Designing a minibinder against a bacterial hydrogenase maturation protease

How does a small helical protein cover a surface that mixes greasy side chains with polar groups and exposed backbone? Burying hydrocarbon pays, but burying a polar group costs it its water, and every side chain has to fit. That is the problem at this site on a bacterial hydrogenase maturation protease, built largely from loops and helices. All structures here are computed, and each change in binding is a model's judgment of the interface, never a measurement.

The target sequence: MIFEEQLRGGVSAPPRKILILGVGNLLLKDDGFGVHLINSLKDTAFPPNITLLEAGTVSHQLIPLLRETDHLIVVDVVEAGDMPGSLFRFSPDDMNFPSEQKASLHQISLIDVLRMAELTGSRPKTVIIGVQPKDVSSWSLEMSEELKAVLPRVRELIFEELKKLGASS

The starting 86-residue minibinder, our first lead: QLREALASSSSDLREQMVEQLEDLAEFIRLYKSGGSLSAAQRAAMKNMRKQLRKGRDSDAFRAVFEQLDPETRDVIMEFVDEDDDE

The two are predicted to dock like this:
């Protein structure tokens, strides 16, 4: 009788599971950036080990998926006091909540859900691709021109991240 | 370009926006029950109430809000109309 691991090891290790998660509120102008990014990728053919997901809030229902994920790429807006459209790459361990009044529900919920995944098993290796917004307070379905303009560059950053993860397999 | 994308896949984007408001209503239910929300999440809900008060009559909000079932609409509007002192 051959263990299931040995059968897989005789061919190759299964590919790493990668989740690309875009978060934010579509109704609050630039706050919808992460969801718009995911929607712009839906016509791209990805291998089956790569999953795309969008969410307005990050709920505890994602915890089982996160525990089964090896790498998480999050796309969200981040208030960093920079020019609108500025891009950042950081880990959730580097996130600060400068005040509770500035933190969005989805940003706080992401940290809580990642913490719960770790406490109940494991959490994925996580990178956050952040974009400095111009306006997250106006109720509009349309992003600022600045954020529309950088969306293609953020897509390129996603493919660069995937390339790094594929090269290190 | 965005207008064209909305026209060609409007049901998917509209469904995402409806789902986002449905998720908000669920967080409101937890907020009112004193559920499992952290202090930071409760502060974020207070800020969301403020934002909803500012945008409740906006075209963007109304276009999606009117597609919600009546019970979900009531949850959101009751939250908007509550005193936000906590």
């Amino acid at each position: 009788m051959i263990f299931e691991e040995q059968l897989r090891g005789g061919v190759s290790a299964p590919p790493r599971k990668i989740l690309i998660l875009g978060v934010g509120n579509l109704l609050l102008k630039d706050d919808g950036f992460g969801v718009h990014l995911i929607n712009s990728l839906k016509d791209t053919a990805f291998p089956p080990n790569i999953t795309l997901l969008e969410a307005g809030t990050v709920s505890h229902q994602l915890i089982p998926l996160l525990r089964e994920t090896d790498h998480l790429i999050v796309v969200d807006v981040v208030e960093a006091g920079d020019m609108p459209g500025s891009l950042f790459r950081f880990s959730p361990d580097d996130m600060n909540f400068p005040s509770e009044q500035k933190a969005s529900l989805h940003q706080i919920s992401l940290i809580d859900v990642l913490r719960m995944a770790e406490l109940t098993g494991s959490r994925p290796k996580t990178v956050i691709i952040g974009v400095q917004p111009k306006d997250v307070s106006s109720w509009s379905l349309e992003m600022s021109e600045e954020l529309k303009a950088v969306l293609p560059r953020v897509r390129e950053l996603i493919f660069e991240e995937l390339k790094k993860l594929g090269a290190s397999s | 370009q965005l207008r064209e994308a909305l026209a060609s896949s409007s049901s998917d984007l509209r469904e995402q926006m409806v789902e986002q408001l449905e998720d908000l209503a669920e967080f409101i239910r937890l907020y009112k029950s004193g559920g499992s929300l952290s202090a930071a999440q409760r502060a974020a809900m207070k800020n969301m109430r403020k934002q909803l008060r500012k945008g409740r009559d906006s075209d963007a909000f109304r276009a999606v809000f009117e597609q919600l079932d009546p019970e979900t609409r009531d949850v959101i509007m009751e939250f908007v109309d509550e005193d936000d002192d906590e």

Mutations are always in the binder, and each design is made from the current lead and compared with it.

1. What happens with p.Leu52Ile and p.Phe61Met? Leu52 in helix 3 and Phe61 in helix 4 both rest against the target's Trp139. The design is predicted to bind far worse and is dropped. The model cannot place it reliably. Moving a branch and removing a ring may spoil the fit around the indole, though either mutation could be responsible.

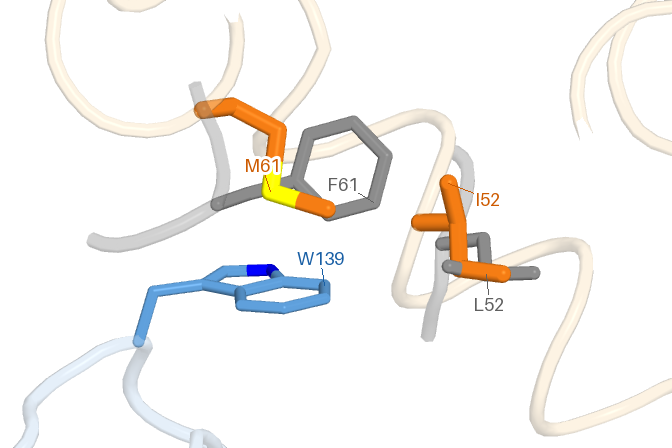
p.Leu52Ile and p.Phe61Met beside Trp139, with old side chains gray, new ones orange and target residues blue. Here and below, any dashes link polar atoms that lie close in one sampled model; the discussion ignores those that don't recur across predictions.

2. Do p.Leu2Pro, in helix 1, and p.Gly34Ser, in a loop, matter? Neither original residue holds a lasting contact with the target. Predicted binding is weaker, so the lead stays. The new residues make no lasting contact either, while the binder's Phe27 reaches target Ser109 and its Tyr31 hydrogen-bonds to target Asp112. These contacts do not explain the loss; altered backbone preferences might.

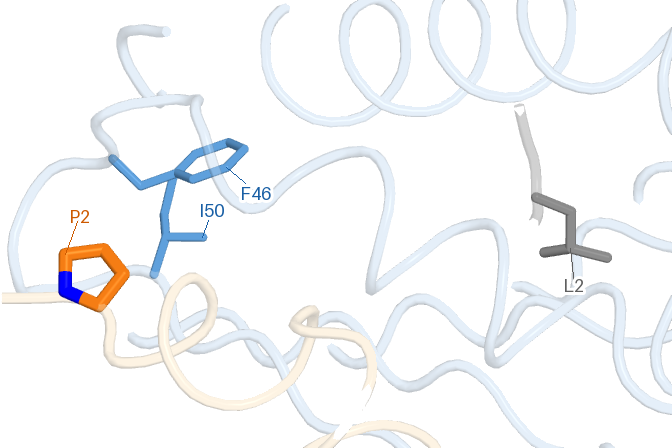
p.Leu2Pro with target Phe46 and Ile50, the old binder laid onto the new pose.

3. How about p.Leu13Tyr with p.Ser38Asp? Leu13 in helix 2 lies against target Leu26, and the loop residue Ser38 grazes target Ile108 and Asp112. Predicted affinity is much lower, and the pair is discarded. Tyr13 keeps Leu26 and hydrogen-bonds to target His36, but Asp38 has no stable partner and the binder shifts. Repulsion from Asp112, or the phenol's new attachment, could be moving it.

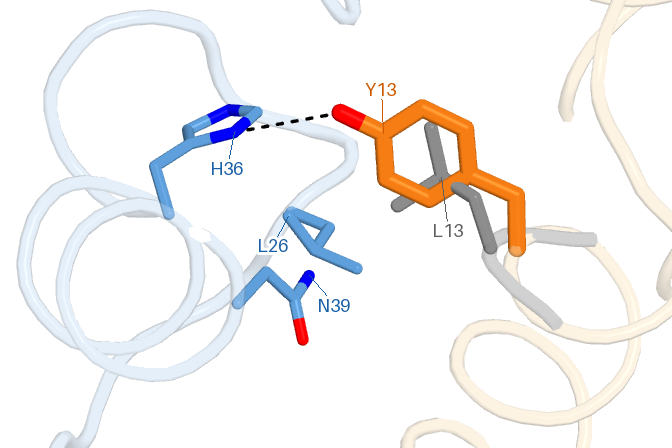
p.Leu13Tyr with target Leu26, His36 and Asn39.

4. What does p.Gln20Thr do? Gln20 in helix 2 hydrogen-bonds to the backbone of target Gly24 and Leu26, and leans on Asn25, Leu26 and Gly56. This design is predicted to bind better and becomes the current lead. Thr20 gives up those hydrogen bonds but still meets Asn25, and the binder's Val64 gains contact with target Leu27. Perhaps the shorter side chain lets the surfaces settle together.

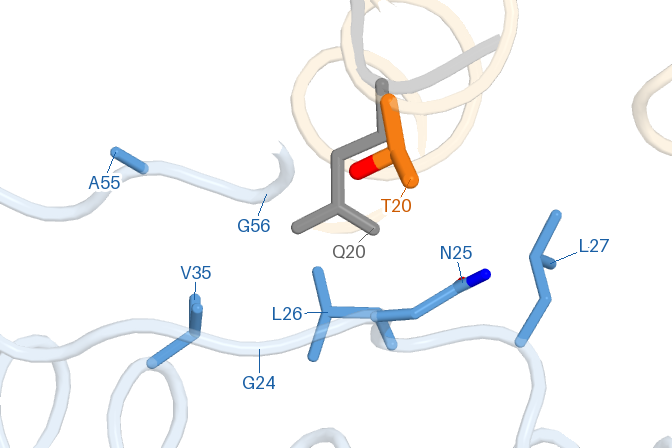
p.Gln20Thr among target Gly24, Asn25, Leu26, Leu27 and Gly56.

5. What follows from p.Met17Leu and p.Asp23Gly, both in helix 2? Met17 sits against target Leu26, Leu27 and Leu141, and Asp23 against target Thr57. The pair is computed to be favorable, and both mutations carry forward. Leu17 keeps the same partners, Gly23 only brushes Thr57, and the binder's Leu13 and Ala60 loosen their contacts. A less flexible side chain among the leucines may help, as may removing a carboxylate from the interface.

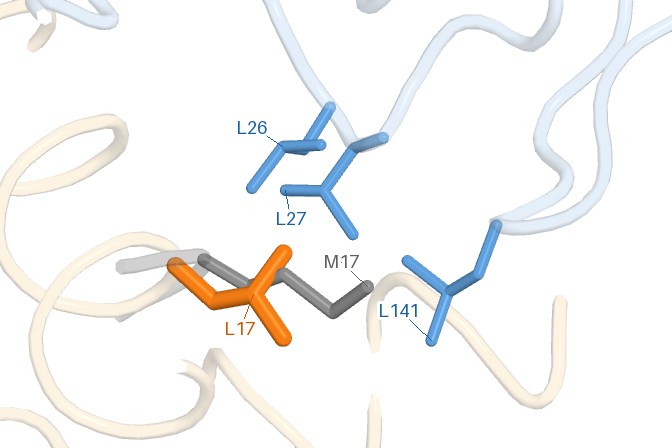
p.Met17Leu against target Leu26, Leu27 and Leu141.

6. And p.Leu17Met with p.Gly23Ser? Leu17 occupies that same leucine patch on the target, while Gly23 hardly reaches Thr57. Predicted affinity is lower, so Leu17 and Gly23 remain. Met17 meets the same leucines, Ser23 presses on Thr57, and the binder's Leu13 regains target Leu26. More contact is not necessarily better contact. Leucine may suit position 17, or glycine position 23, but the two have only changed together.

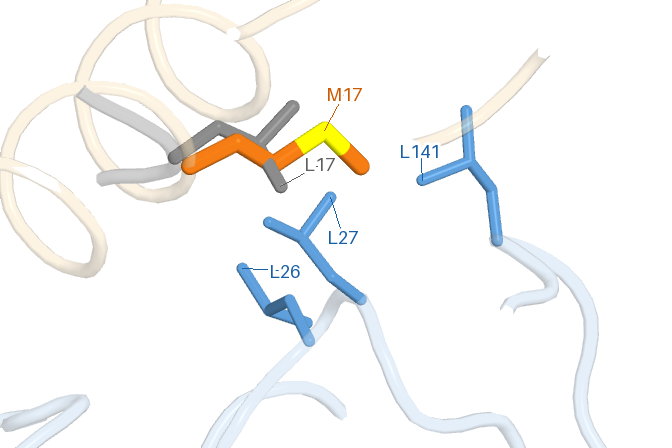
p.Leu17Met against target Leu26, Leu27 and Leu141.

7. What would you expect of p.Gly55Leu? Gly55 in helix 3 just skims the target's Trp139. The mutation is computed to be strongly unfavorable and is rejected. No dependable bound arrangement emerges. Glycine probably leaves room that the indole, or the binder's own neighboring side chains, cannot give up to a leucine.

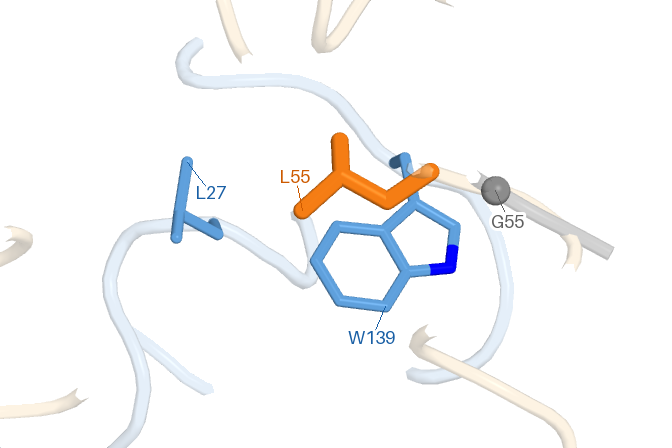
p.Gly55Leu with target Leu27 and Trp139, the variant laid onto the earlier design's pose.

8. How do p.Gln41Glu and p.Gln51Met fare in helix 3? Gln41 touches target Leu105 and Ile108 and hydrogen-bonds to Ser109. Gln51 bonds to the backbone of target Val136 and, through its own backbone, to Trp139. Predicted binding is about the same, and the lead stands. Glu41 sits near the like charge of target Asp112, while Met51 lies on Ser137 and keeps the Trp139 bond. A penalty and a gain could be cancelling, or both could be small.

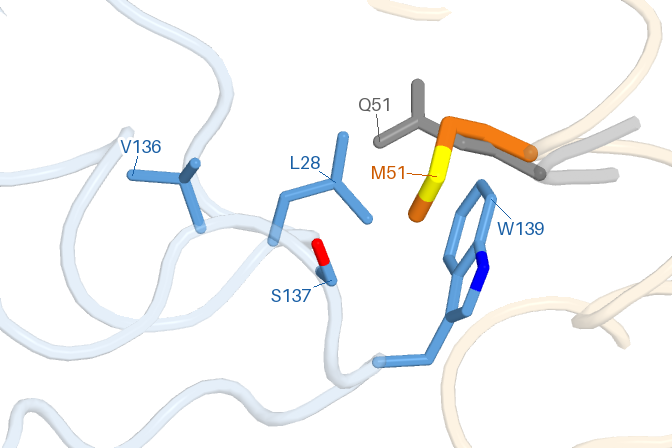
p.Gln51Met with target Leu28, Val136, Ser137 and Trp139.

9. What does p.Val64Leu bring? Val64 in helix 4 now touches target Leu27 only lightly. The design is predicted to bind worse, so valine stays. Leu64 makes fuller contact with Leu27 and the binder's Gln16 reaches target Leu26, but Thr20 loses target Asn25. The longer side chain may tilt helix 2 out of its seat.

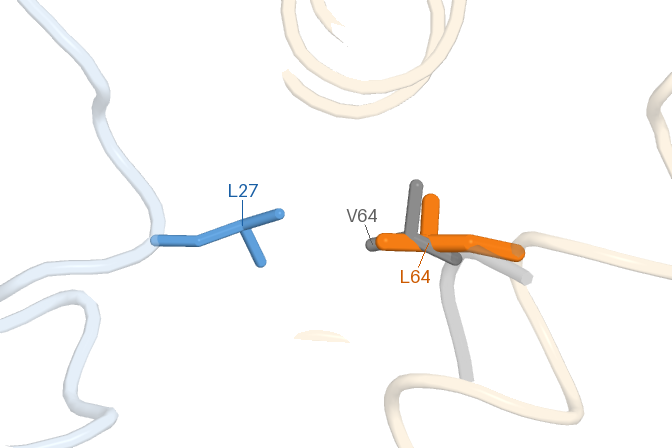
p.Val64Leu beside target Leu27.

10. What comes of p.Gln51Ile with p.Ala60Leu? Gln51 has its hydrogen bonds to target Val136 and Trp139, and Ala60 in helix 4 makes glancing contact with target Leu27 and Trp139. Predicted binding is stronger, making this the current lead. Ile51 keeps the backbone bond and covers target Leu28, Ser137 and Trp139, while Leu60 reaches Leu27, Ser140 and Leu141. The binder's Ser58 also meets Trp139, its Gln16 meets Leu26, and its Gln41 bonds to Asp112. Burying more hydrophobic surface is the likely reason, though neither mutation can claim sole credit.

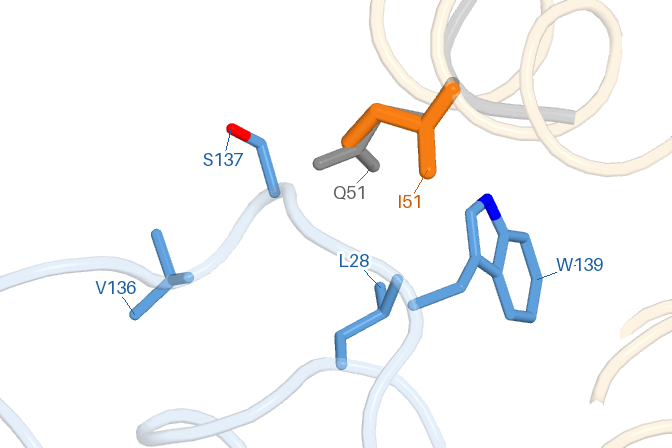
p.Gln51Ile with target Leu28, Val136, Ser137 and Trp139.

11. Does p.Ala39Pro make a difference? Ala39, at the start of helix 3, has no regular partner on the target. Predicted affinity is essentially unchanged, and the mutation is not kept. Pro39 finds no partner either, and the binder's Thr20 loses target Gly56. Proline is often tolerated in a helix's first turn, which may be why it costs so little.

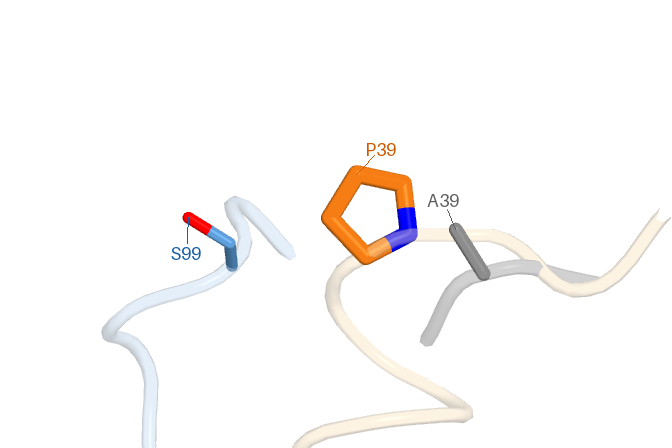
p.Ala39Pro with target Ser99.

12. What if p.Ala39Pro comes with p.Met45Phe? Ala39 is free of the target, while Met45 in helix 3 rests on target Leu105. The pair is computed to be neutral, so the lead holds. Pro39 now touches target Ser99, and Phe45 stays on Leu105, joined by the binder's Met48; other nearby contacts come and go. Since proline alone changed little, position 45 seems to accept either hydrophobic shape.

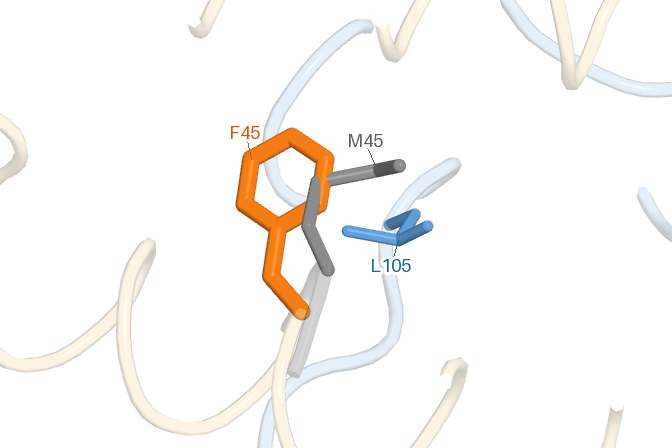
p.Met45Phe against target Leu105.

13. Where do p.Leu24Gln and p.Phe61Arg take us? Leu24 in helix 2 grazes target Thr57 and Leu105, and Phe61 lies against target Trp139. Predicted binding is far weaker, and both are discarded. The model finds no trustworthy placement. Polar groups here may disrupt the binder's core as well as its interface. Both designs that replace Phe61 suffer badly, which suggests its ring matters, but each carries a second mutation.

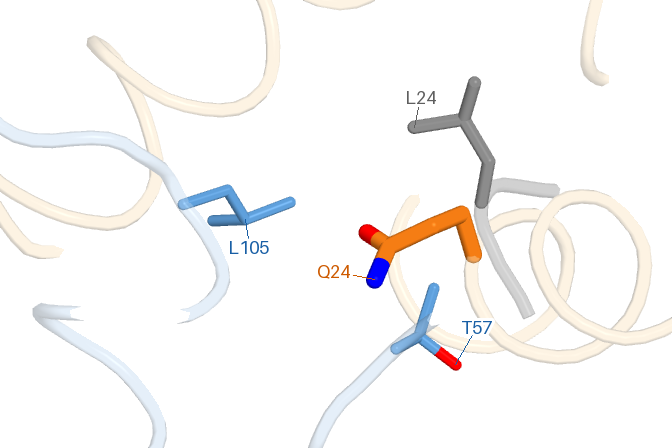
p.Leu24Gln with target Thr57 and Leu105, the variant laid onto the earlier design's pose.

14. What about p.Ser9Val? Ser9, in the loop before helix 2, makes no persistent contact with the target. The design is predicted to bind about as well as the current lead, which stays. Val9 just reaches target Leu141, probably burying too little surface to matter.

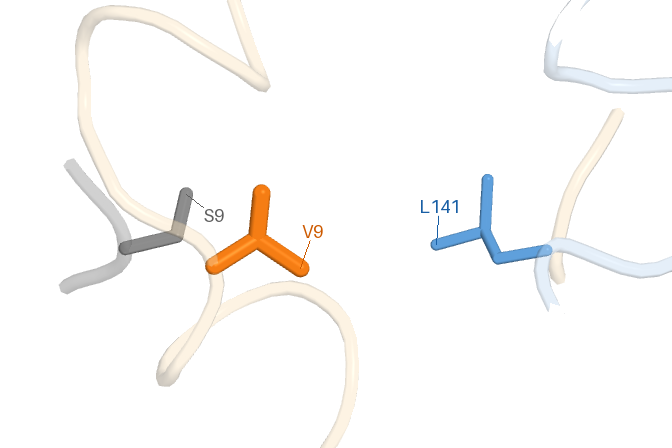
p.Ser9Val near target Leu141.

15. How does the interface respond to p.Asp12Glu? Asp12 in helix 2 has no settled contact with the target. Predicted affinity hardly moves, and aspartate is retained. The longer Glu12 does form a salt bridge with target Lys42. At the rim of an interface, water competes for both charges, so the net gain is plausibly small.

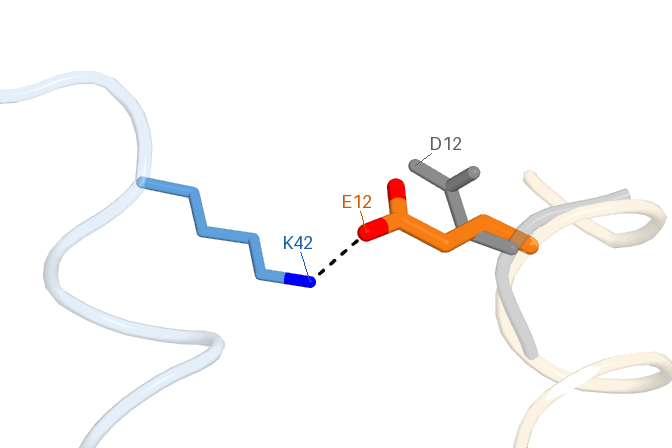
p.Asp12Glu beside target Lys42.

16. What is the effect of p.Leu13Phe with p.Gln41Ala? Leu13 now only brushes target Leu26, while Gln41 touches target Ile108 and hydrogen-bonds to Asp112. Predicted binding is comparable, and neither is adopted. Phe13 spans Leu26 and Leu141, and Ala41 keeps Ile108 without the hydrogen bond. The effects may offset each other. Still, an aromatic ring can fit at position 13, so bulk alone seems unlikely to explain design 3.

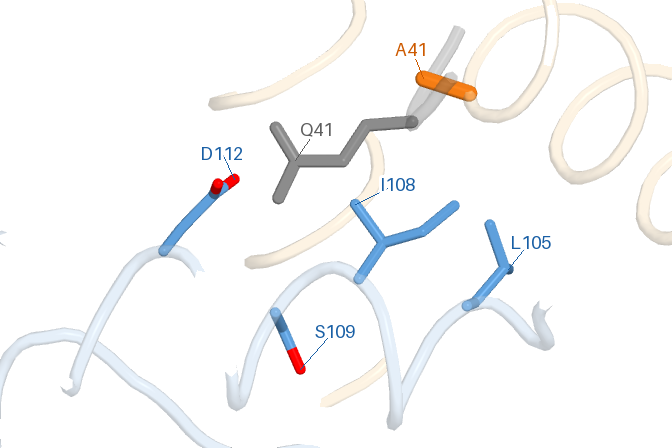
p.Gln41Ala with target Leu105, Ile108, Ser109 and Asp112.

17. What happens on making p.Phe27Met? Phe27 in helix 2 lies against target Val58 and Leu105. The mutation is computed to be roughly neutral and is left behind. Met27 meets target Thr57 and Ser109 instead, and the binder's Ala40 loses target Ile108. A flexible chain apparently finds an equivalent resting place here.

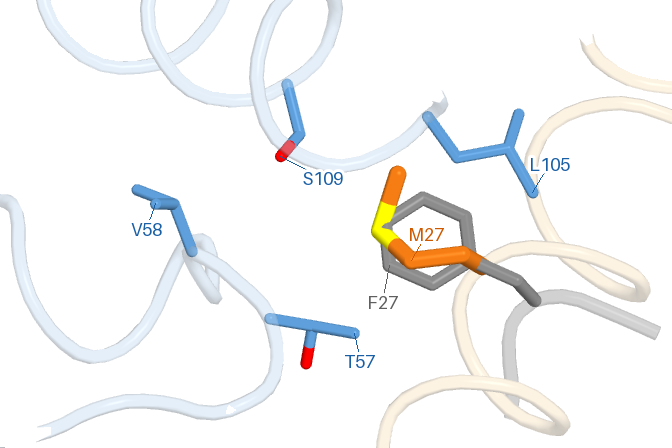
p.Phe27Met among target Thr57, Val58, Leu105 and Ser109.

18. How do p.Lys54Ala and p.Leu60Ile turn out? Lys54 in helix 3 skims target Ser137 and Trp139, and Leu60 contacts target Leu27, Ser140 and Leu141. Predicted affinity is similar, so the lead is unchanged. Ala54 still skims Trp139, and Ile60 keeps both leucines while trading Ser140 for Trp139. The binder's Ser58 loses Trp139, and Gln41 loses its bond to Asp112. Either branched side chain seems able to fill this space.

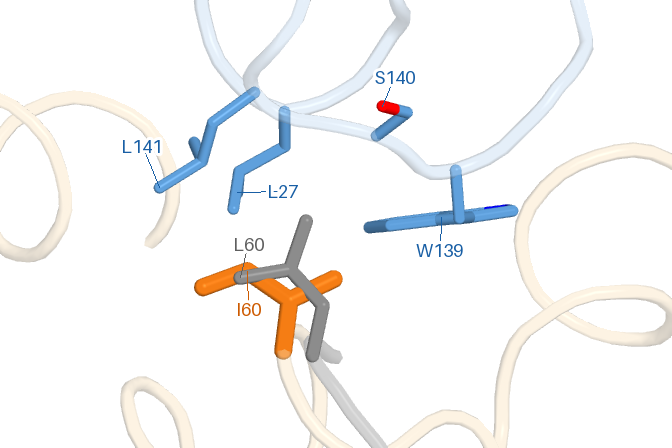
p.Leu60Ile with target Leu27, Trp139, Ser140 and Leu141.

The best overall is design 10, carrying p.Met17Leu, p.Gln20Thr, p.Asp23Gly, p.Gln51Ile and p.Ala60Leu. It is predicted to bind far better than the starting minibinder, with a confidently modelled interface.

Its sequence: QLREALASSSSDLREQLVETLEGLAEFIRLYKSGGSLSAAQRAAMKNMRKILRKGRDSDLFRAVFEQLDPETRDVIMEFVDEDDDE

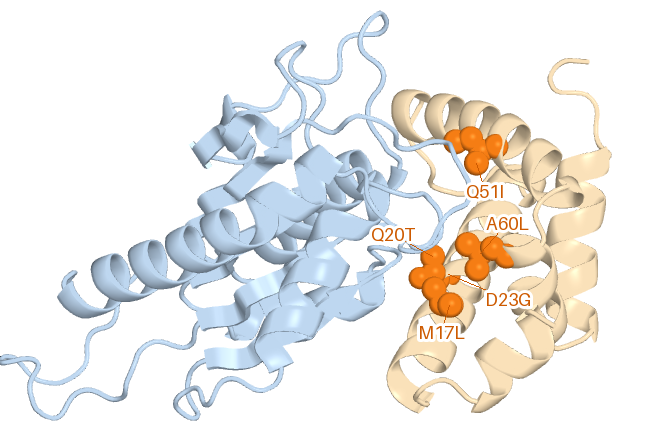
The final complex, with the target pale blue, the binder pale orange and side chains that differ from the start as orange spheres.

So what does this target want? The predictions favor hydrophobic cover over its Leu26, Leu27 and Leu141, supplied by the binder's Leu17, Leu21, Val64 and a leucine or isoleucine at 60. Around target Trp139 they favor Ile51, with its backbone hydrogen bond, alongside Leu52 and Phe61, with glycine at 55. In helix 2 they prefer compact threonine to glutamine at 20, and Gly23 in combination with Leu17, while Gln16 hydrogen-bonds to target Asn39. The patch at target Leu105 and Ile108, met by binder positions 27, 40, 41, 44 and 45, looks more forgiving: methionine or phenylalanine serves at 27 or 45.

The predictions argue against leucine at 55 or 64, against polar replacements of Leu24 and Phe61 together, and against reshaping Leu52 and Phe61 together. They give no reason to put acidic side chains near target Asp112, and show no reward for a salt bridge at the rim. What they favor is a close hydrophobic fit, with each side chain sized to its space.